# Mutating a minibinder against a DUF4219 domain-containing protein

The target is a DUF4219 domain-containing protein from Coprinopsis marcescibilis.

Target sequence: MSSSALNLVPTLSGNNWIQWSDLMTAYLQSQGLWLYVDGSINLPSLAADSASPSEKHAKLLTVLDWKKNDQMAIGAITLKISPSLKVHIKANSKDTWNELKDKFGSITHGTAYKWVMKRLNFRITGNGKQD

Starting binder: MLEKLKRELREAQRAMSSLAARWDRTAAQLIPDEDLTDPDARIFNALVYGRLEKIREDMDLVAEHMKDLRAAIKKEEAKQ

This is the structural model for those sequences.
């Protein structure tokens, strides 16, 4: 179905967060799933016990549909992360995405950029603390 | 009323079928016991079991709802 589109997403390896996240976001957007991942659509509540039977039915289906879409998003993410990283998969797609972002989004680019800028600033300022 | 209840039952049946398929796909992710020497594999299996439990809870909710729908349909059929 859309398996060829998911094939364009590389496997997350811990050093390709920017490429992986851009392509995975685009894929999830194309499938109508990104709003579950970014938290724009939250898990709806079941109907109150006092609600009409028809309202209870409609709310139950809405909750199940949300869970289905959330699991579809987790499924796509899981297929495109390295096996050693699957321990970071969480109960829902939003928490999963945020866990991966926290572990790999800052360390691969932010840390490298910070080290480059720290060394550049050291050379520019002539810091004597370096012994 | 009866037509509406029968439609709702069909919708719930489709939801149950979707949950059953999701259960099967999720259970297939479990790493067999003979391969559980890796601590990361044990953690992964624990997460999969957690997902299976949530699917089971949803299946229980749908099953109870379907029981209520079938009872309501039976009452309506007795009136006709």
């Amino acid at each position: 179905m859309s398996s060829s589109a998911l094939n364009l997403v590389p496997t997350l390896s811990g050093n390709n967060w920017i490429q992986w996240s851009d392509l995975m976001t685009a894929y999830l957007q194309s499938q109508g799933l990104w709003l579950y991942v970014d938290g724009s659509i939250n898990l709806p509540s079941l109907a109150a016990d006092s609600a009409s039977p028809s309202e209870k039915h409609a709310k139950l289906l809405t909750v199940l549909d949300w869970k289905k879409n959330d699991q579809m998003a987790i499924g796509a993410i899981t297929l495109k992360i390295s096996p050693s990283l699957k321990v970071h998969i969480k109960a829902n797609s939003k928490d999963t995405w945020n866990e991966l972002k926290d572990k790999f989004g800052s360390i691969t680019h932010g840390t490298a950029y910070k080290w480059v800028m720290k060394r550049l600033n050291f050379r520019i300022t002539g810091n004597g603390k370096q012994d | 009323m009866l037509e509406k209840l029968k439609r709702e039952l069909r919708e719930a049946q489709r939801a149950m079928s979707s949950l059953a398929a999701r259960w099967d796909r999720t259970a297939a992710q479990l790493i067999p016991d003979e391969d559980l020497t890796d601590p990361d594999a044990r953690i992964f299996n624990a997460l999969v079991y957690g997902r299976l439990e949530k699917i089971r809870e949803d299946m229980d909710l749908v099953a109870e709802h379907m029981k209520d729908l079938r009872a309501a349909i039976k009452k309506e059929e007795a009136k006709q």

All structures and outcomes here are computed rather than measured, and reflect how a structure prediction model rates each variant's interface.

## 1. E8→Q + D58→Q

This variant underperforms in silico against the starting binder, which remains the reference until something beats it. Binder Q8 stays against target H57 and adds a hydrogen bond to target S54. Binder Q58 still lies against target L64 and K67, but a neutral amide cannot keep aspartate's salt bridge to the lysine, which is the likelier cost.

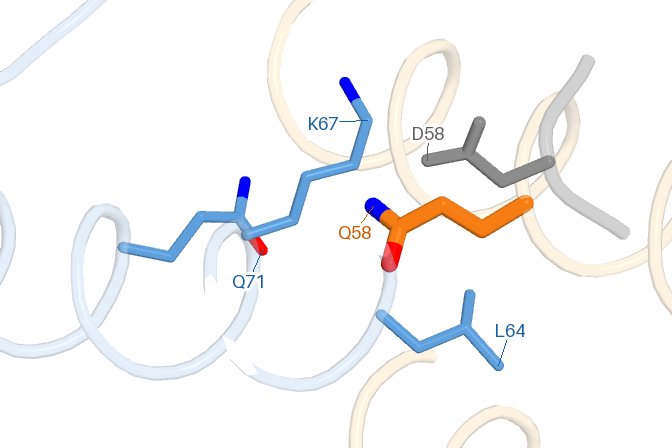
D58→Q beside target L64, K67 and Q71, with the old side chain gray, the new one orange and target residues blue. Dashes in these pictures mark polar contacts in a single prediction; some don't hold up in repeat predictions, and the text doesn't count them.

## 2. R22→N + D40→G + D58→I + L61→I

By the model, this combination is far less likely to bind. In the reference, binder R22 meets target Q71, D40 meets target V87, and D58 pairs with target K67. Losing that charge pair and putting flexible glycine in a helix could both hurt, but the variant has no reliable placement to check.

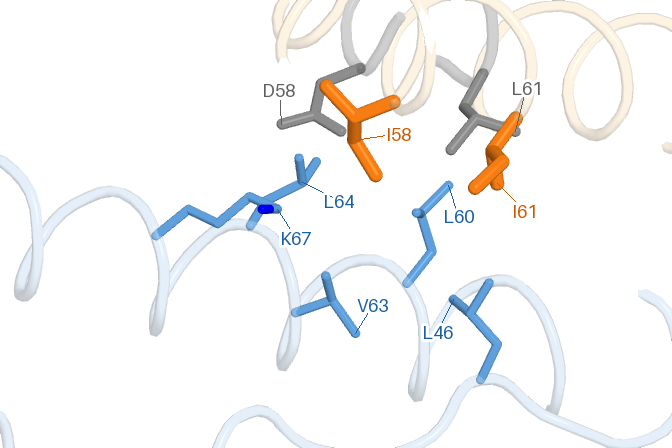
D58→I + L61→I among target L46, L60, L64 and K67.

## 3. R22→E + R51→M

Replacing these arginines is predicted to weaken binding. Binder E22 keeps the contact with target Q71 despite the reversed charge, while position 51 shifts from grazing target Q71 and I74 to grazing target I89 and K90. Such small changes don't explain the drop.

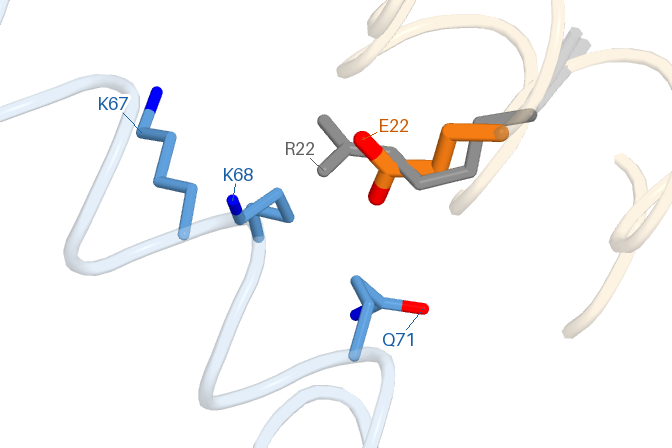
R22→E near target K67, K68 and Q71.

## 4. E8→P + L47→N + D58→S + H65→K

These mutations are expected to reduce affinity sharply, and the model cannot settle on a complex. Proline tends to disrupt a helix, serine cannot form the salt bridge to target K67, and lysine replaces a histidine that hydrogen-bonds to target H57. Any of these could be responsible.

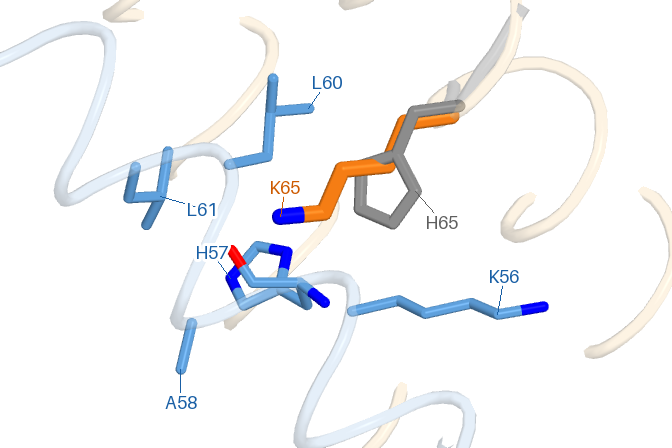
H65→K overlaid on the reference pose, near target K56, H57 and L60.

## 5. A15→L + F44→L + D58→H + V62→I

This set underperforms badly in silico and yields no trustworthy binding geometry. Binder A15, D58 and V62 all border target L64 in the reference, so enlarging them together may crowd it. The variant also gives up the acid facing target K67 and the aromatic ring against target K86.

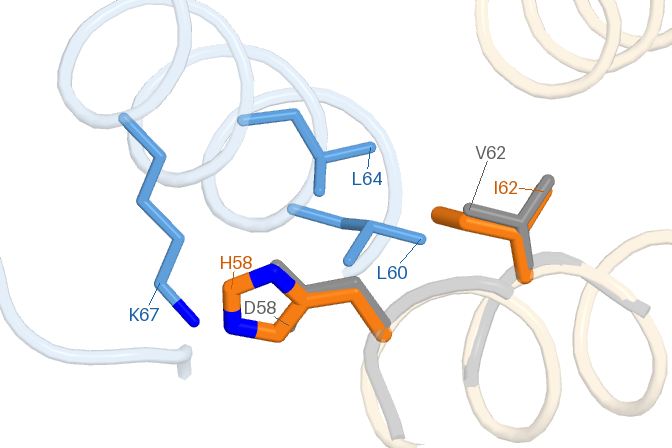
V62→I + D58→H overlaid on the reference pose, with target L60, L64 and K67.

## 6. A15→I + L61→F

The model predicts that this pair greatly weakens binding. Binder I15 only skims target L61 and L64, as alanine does, while F61 makes fuller contact with target L46. Binder R22 leaves target Q71, but other contacts appear, so the cause is unclear. Added hydrophobic bulk does not guarantee a better fit.

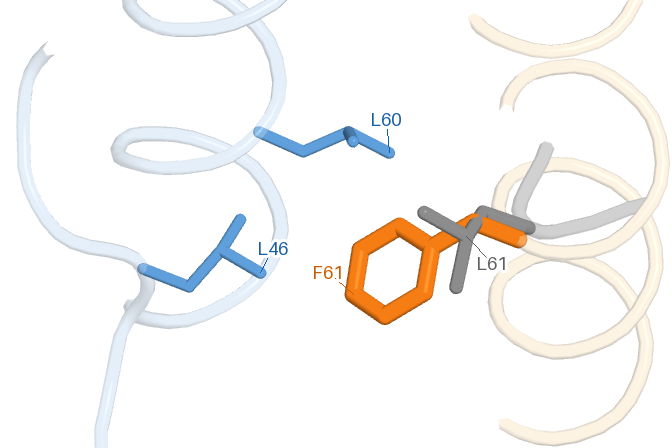
L61→F next to target L46 and L60.

## 7. E8→Q + A12→L + S18→D + R22→Q

This variant outperforms the reference in silico and takes its place. Where serine hardly reaches target K68, binder D18 forms a salt bridge with it, and Q22 turns from target Q71 to the same lysine. Binder L12 gives target H57 more nonpolar surface than alanine can. Binder Q8 stays beside that ring, while H65 lets go of it. The new charge pair is an appealing explanation, though no mutation is tested alone.

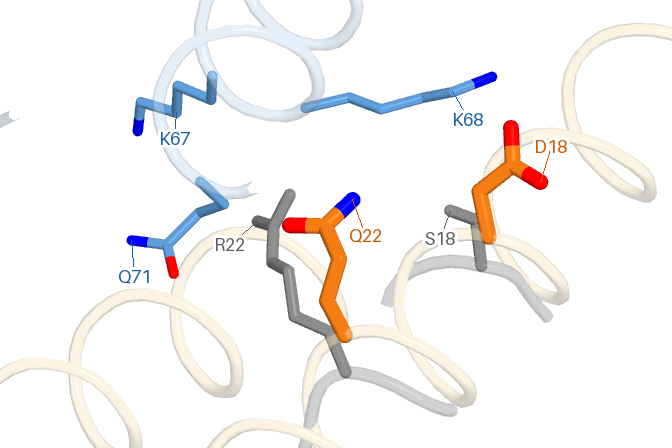
R22→Q + S18→D facing target K67, K68 and Q71.

## 8. Q8→S + L12→S + T26→H + L47→D

Against the new reference, a large loss of affinity is expected. Binder S12 largely withdraws from target H57, and D47 loses leucine's contact with target K90, only brushing target I89. Positions 8 and 26 keep their partners, but binder K4 loses its hydrogen bond to target S54. Stripping nonpolar surface from both helices plausibly does the damage.

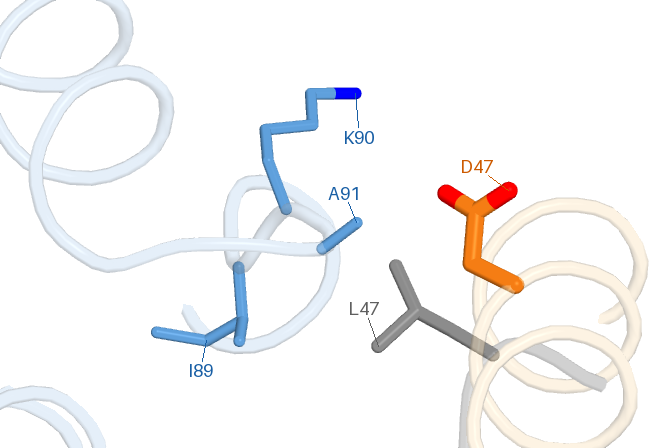
L47→D alongside target I89, K90 and A91.

## 9. D40→E + L61→Y

With these mutations the design is less likely to bind, by the model. The longer binder E40 sits more loosely against target V87 than aspartate does, and Y61 rests on target L60 just as leucine does. Neither larger side chain gains a firm new contact.

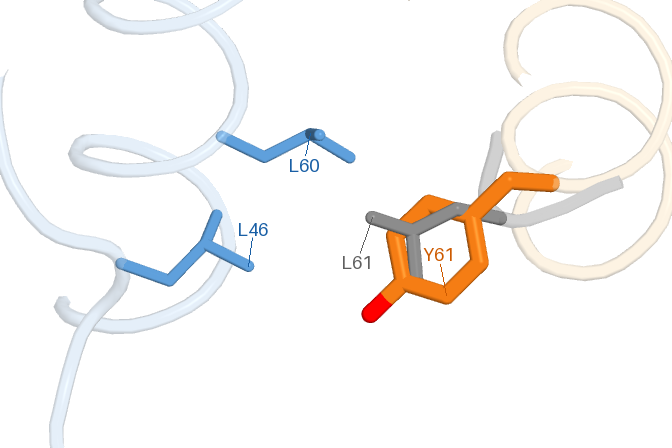
L61→Y with target L46 and L60.

## 10. L19→V + H65→M

Predicted binding weakens greatly here. Binder V19 still meets target L64, and M65 keeps target K56 and L60 while adding target H57, so the contacts offer no explanation. Valine's poorer helix propensity or the loss of histidine's polar ring might matter.

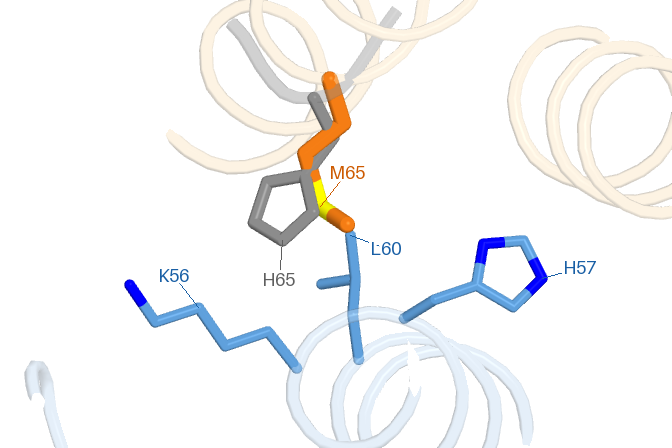
H65→M beside target K56, H57 and L60.

## 11. E11→D + D18→N

Both mutations are conservative, yet the variant underperforms by a wide margin in silico. Binder D11 preserves the hydrogen bond to target H57 and the contact with target L61. Binder N18 stays against target K68 but loses the salt bridge. That points to the charge at position 18, although shortening E11 may contribute.

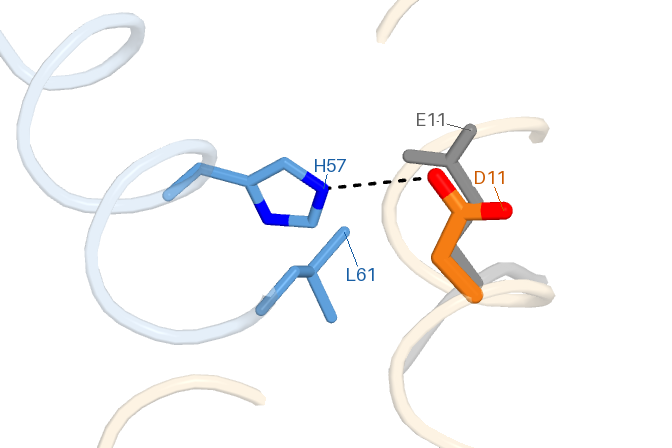
E11→D near target H57 and L61.

## 12. D40→N + K54→D

This pair is predicted to strengthen binding, and the variant becomes the reference. Binder N40 touches target V87 as before, and position 54 has no lasting target contact in either form. Elsewhere, binder T26 gains a hydrogen bond to target Q71. Swapping lysine for an acid might suit the lysine-rich target surface from a distance, but the local contacts don't reveal which mutation helps.

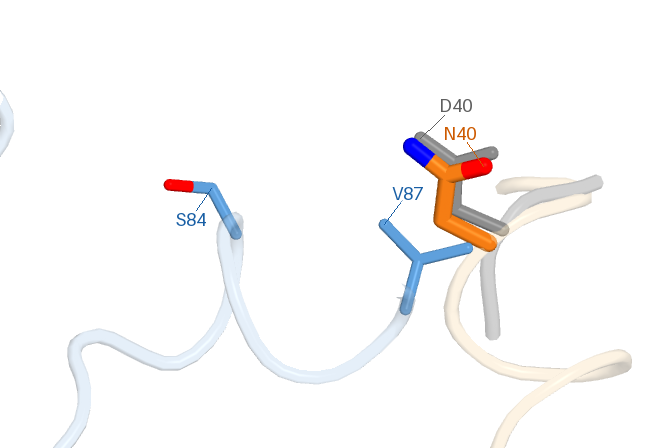
D40→N next to target S84 and V87.

## 13. L61→F + H65→V

The model finds this variant much less likely to bind. Both positions keep their partners, with binder F61 adding target L46 and V65 adding target H57. On the other helix, however, D18 loses its salt bridge to target K68 and K4 its hydrogen bond to target S54. The reshaped patch may shift the binder enough to break distant polar contacts.

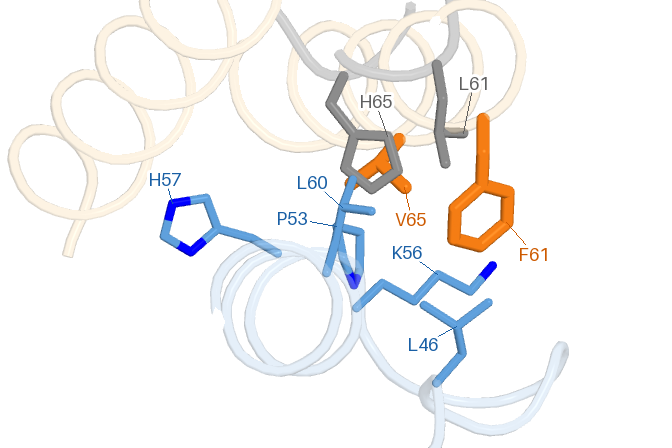
H65→V + L61→F among target L46, K56, H57 and L60.

## 14. D18→P + Q29→N

Expected affinity falls steeply with these mutations. Binder P18 cannot pair with target K68 and probably distorts the first helix. Consistent with that, binder Q22 loses the same lysine and T26 its hydrogen bond to target Q71. Binder N29 also drops glutamine's faint contact with target G75 and T78.

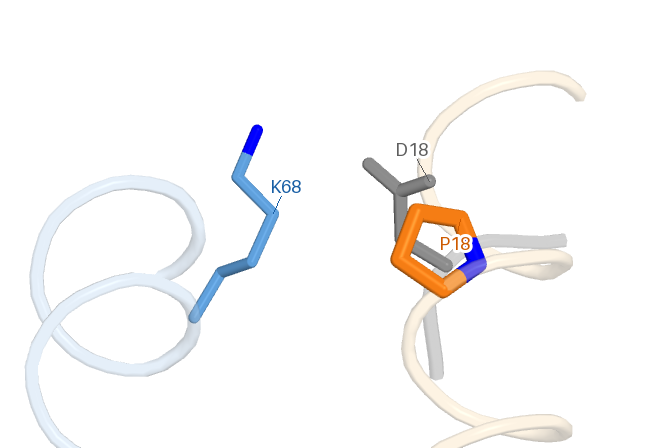
D18→P opposite target K68.

## 15. K4→G + A15→G + D18→E + Q29→T

In silico, this variant heavily underperforms the reference. Binder G4 loses the hydrogen bond to target S54, G15 no longer reaches target L61, and T29 has no stable partner. Binder E18 touches target K68 without a salt bridge, hinting that geometry matters alongside charge. The glycines may also loosen the helix, so glutamate cannot take all the blame.

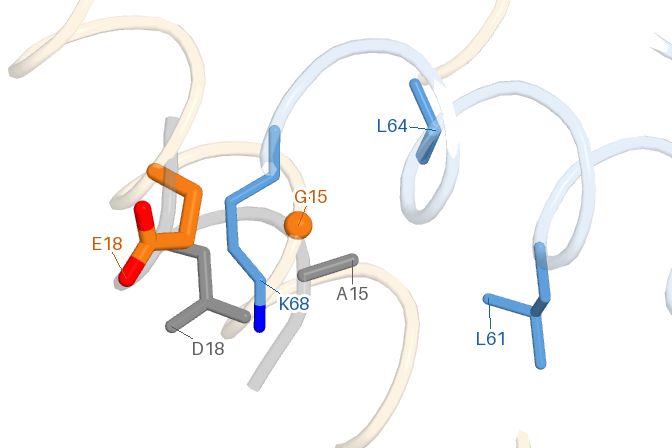
D18→E + A15→G with target L61, L64 and K68.

## 16. A15→Q + K74→R

Binding becomes far less likely, by the model, and no dependable complex emerges. In the reference, binder K74 has no regular target partner, whereas A15 sits close to target L61 and L64. A long polar side chain beside those leucines is therefore the stronger suspect.

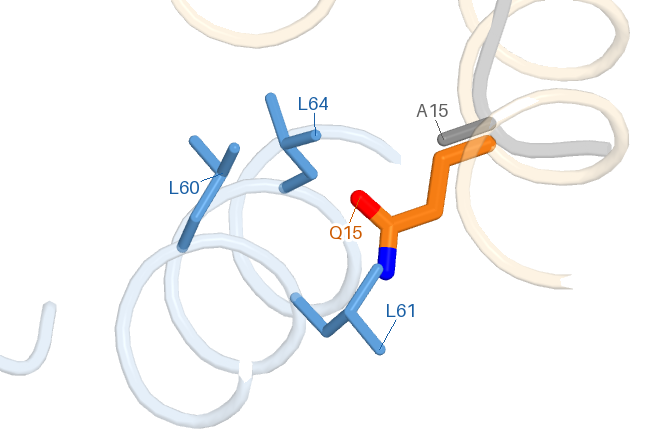
A15→Q overlaid on the reference pose, near target L60, L61 and L64.

## 17. Q22→F + R51→Q

Together these are expected to reduce affinity substantially. Binder F22 moves from target K68 to target Q71, while T26 loses its hydrogen bond to that glutamine and D18 sits less snugly against the lysine. The shorter Q51 only grazes target I74, which arginine lies against. Either disturbance could account for the loss.

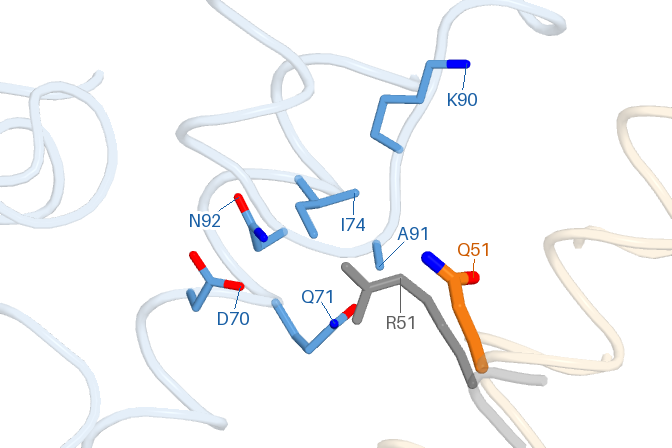
R51→Q near target Q71, I74 and K90.

## 18. M1→N + D33→E

Predicted binding is essentially unchanged, and the reference stays. Both binder positions lie in loops and make no sustained target contact before or after. Binder H65 loses touch with target K56 at no evident cost.

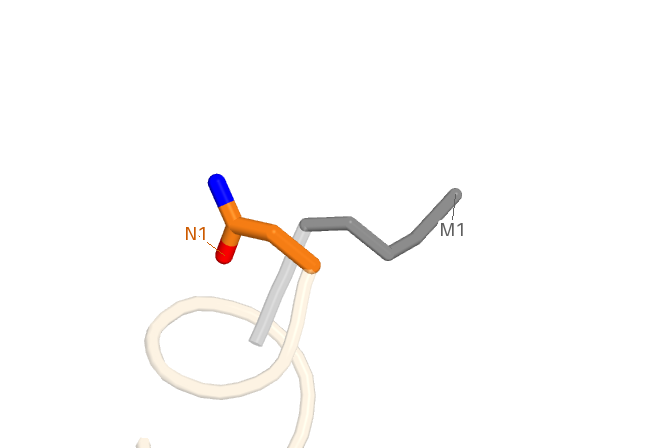
M1→N, with no target residue close enough to draw.

## What the predictions favor

The best design is variant 12, which carries E8→Q + A12→L + S18→D + R22→Q + D40→N + K54→D. It far outperforms the starting binder in silico, and its interface is modelled with confidence.

Final binder: MLEKLKRQLRELQRAMSDLAAQWDRTAAQLIPDEDLTDPNARIFNALVYGRLEDIREDMDLVAEHMKDLRAAIKKEEAKQ

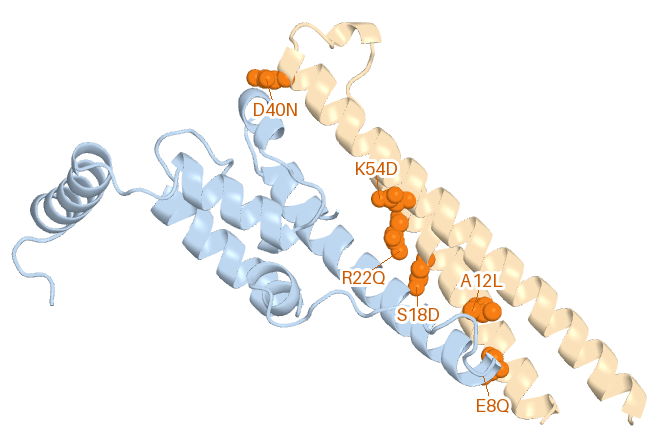
The final complex, with the target pale blue, the binder pale orange and side chains that differ from the start as orange spheres.

Because every variant combines mutations, the preferences at individual positions are inferences. The clearest is for aspartates at binder positions 18 and 58, paired with target K68 and K67 respectively. Every variant that replaces either aspartate underperforms in silico, even with a similar amide or, at 18, glutamate.

Around those charges, the predictions favor moderately sized nonpolar side chains: binder L12 against target H57, L19 against target L64, and L61 against target L60. Binder I43, F44 and L47 cover the target patch formed by K86, V87, I89 and K90, and the long side chain of binder R51 reaches target I74.

Polar residues complete the favored interface. Binder K4, E11 and T26 hydrogen-bond to target S54, H57 and Q71 respectively. Neutral amides at binder positions 8, 22 and 40 meet target H57, K68 and V87, and binder H65 sits against target K56 and L60.

The predictions argue against replacing binder A15 or H65, putting an aromatic ring at position 61, trading interface leucines for small polar residues, and introducing proline or glycine into the helices. Extra local contact is a poor guide by itself, especially when it comes at the price of a salt bridge elsewhere.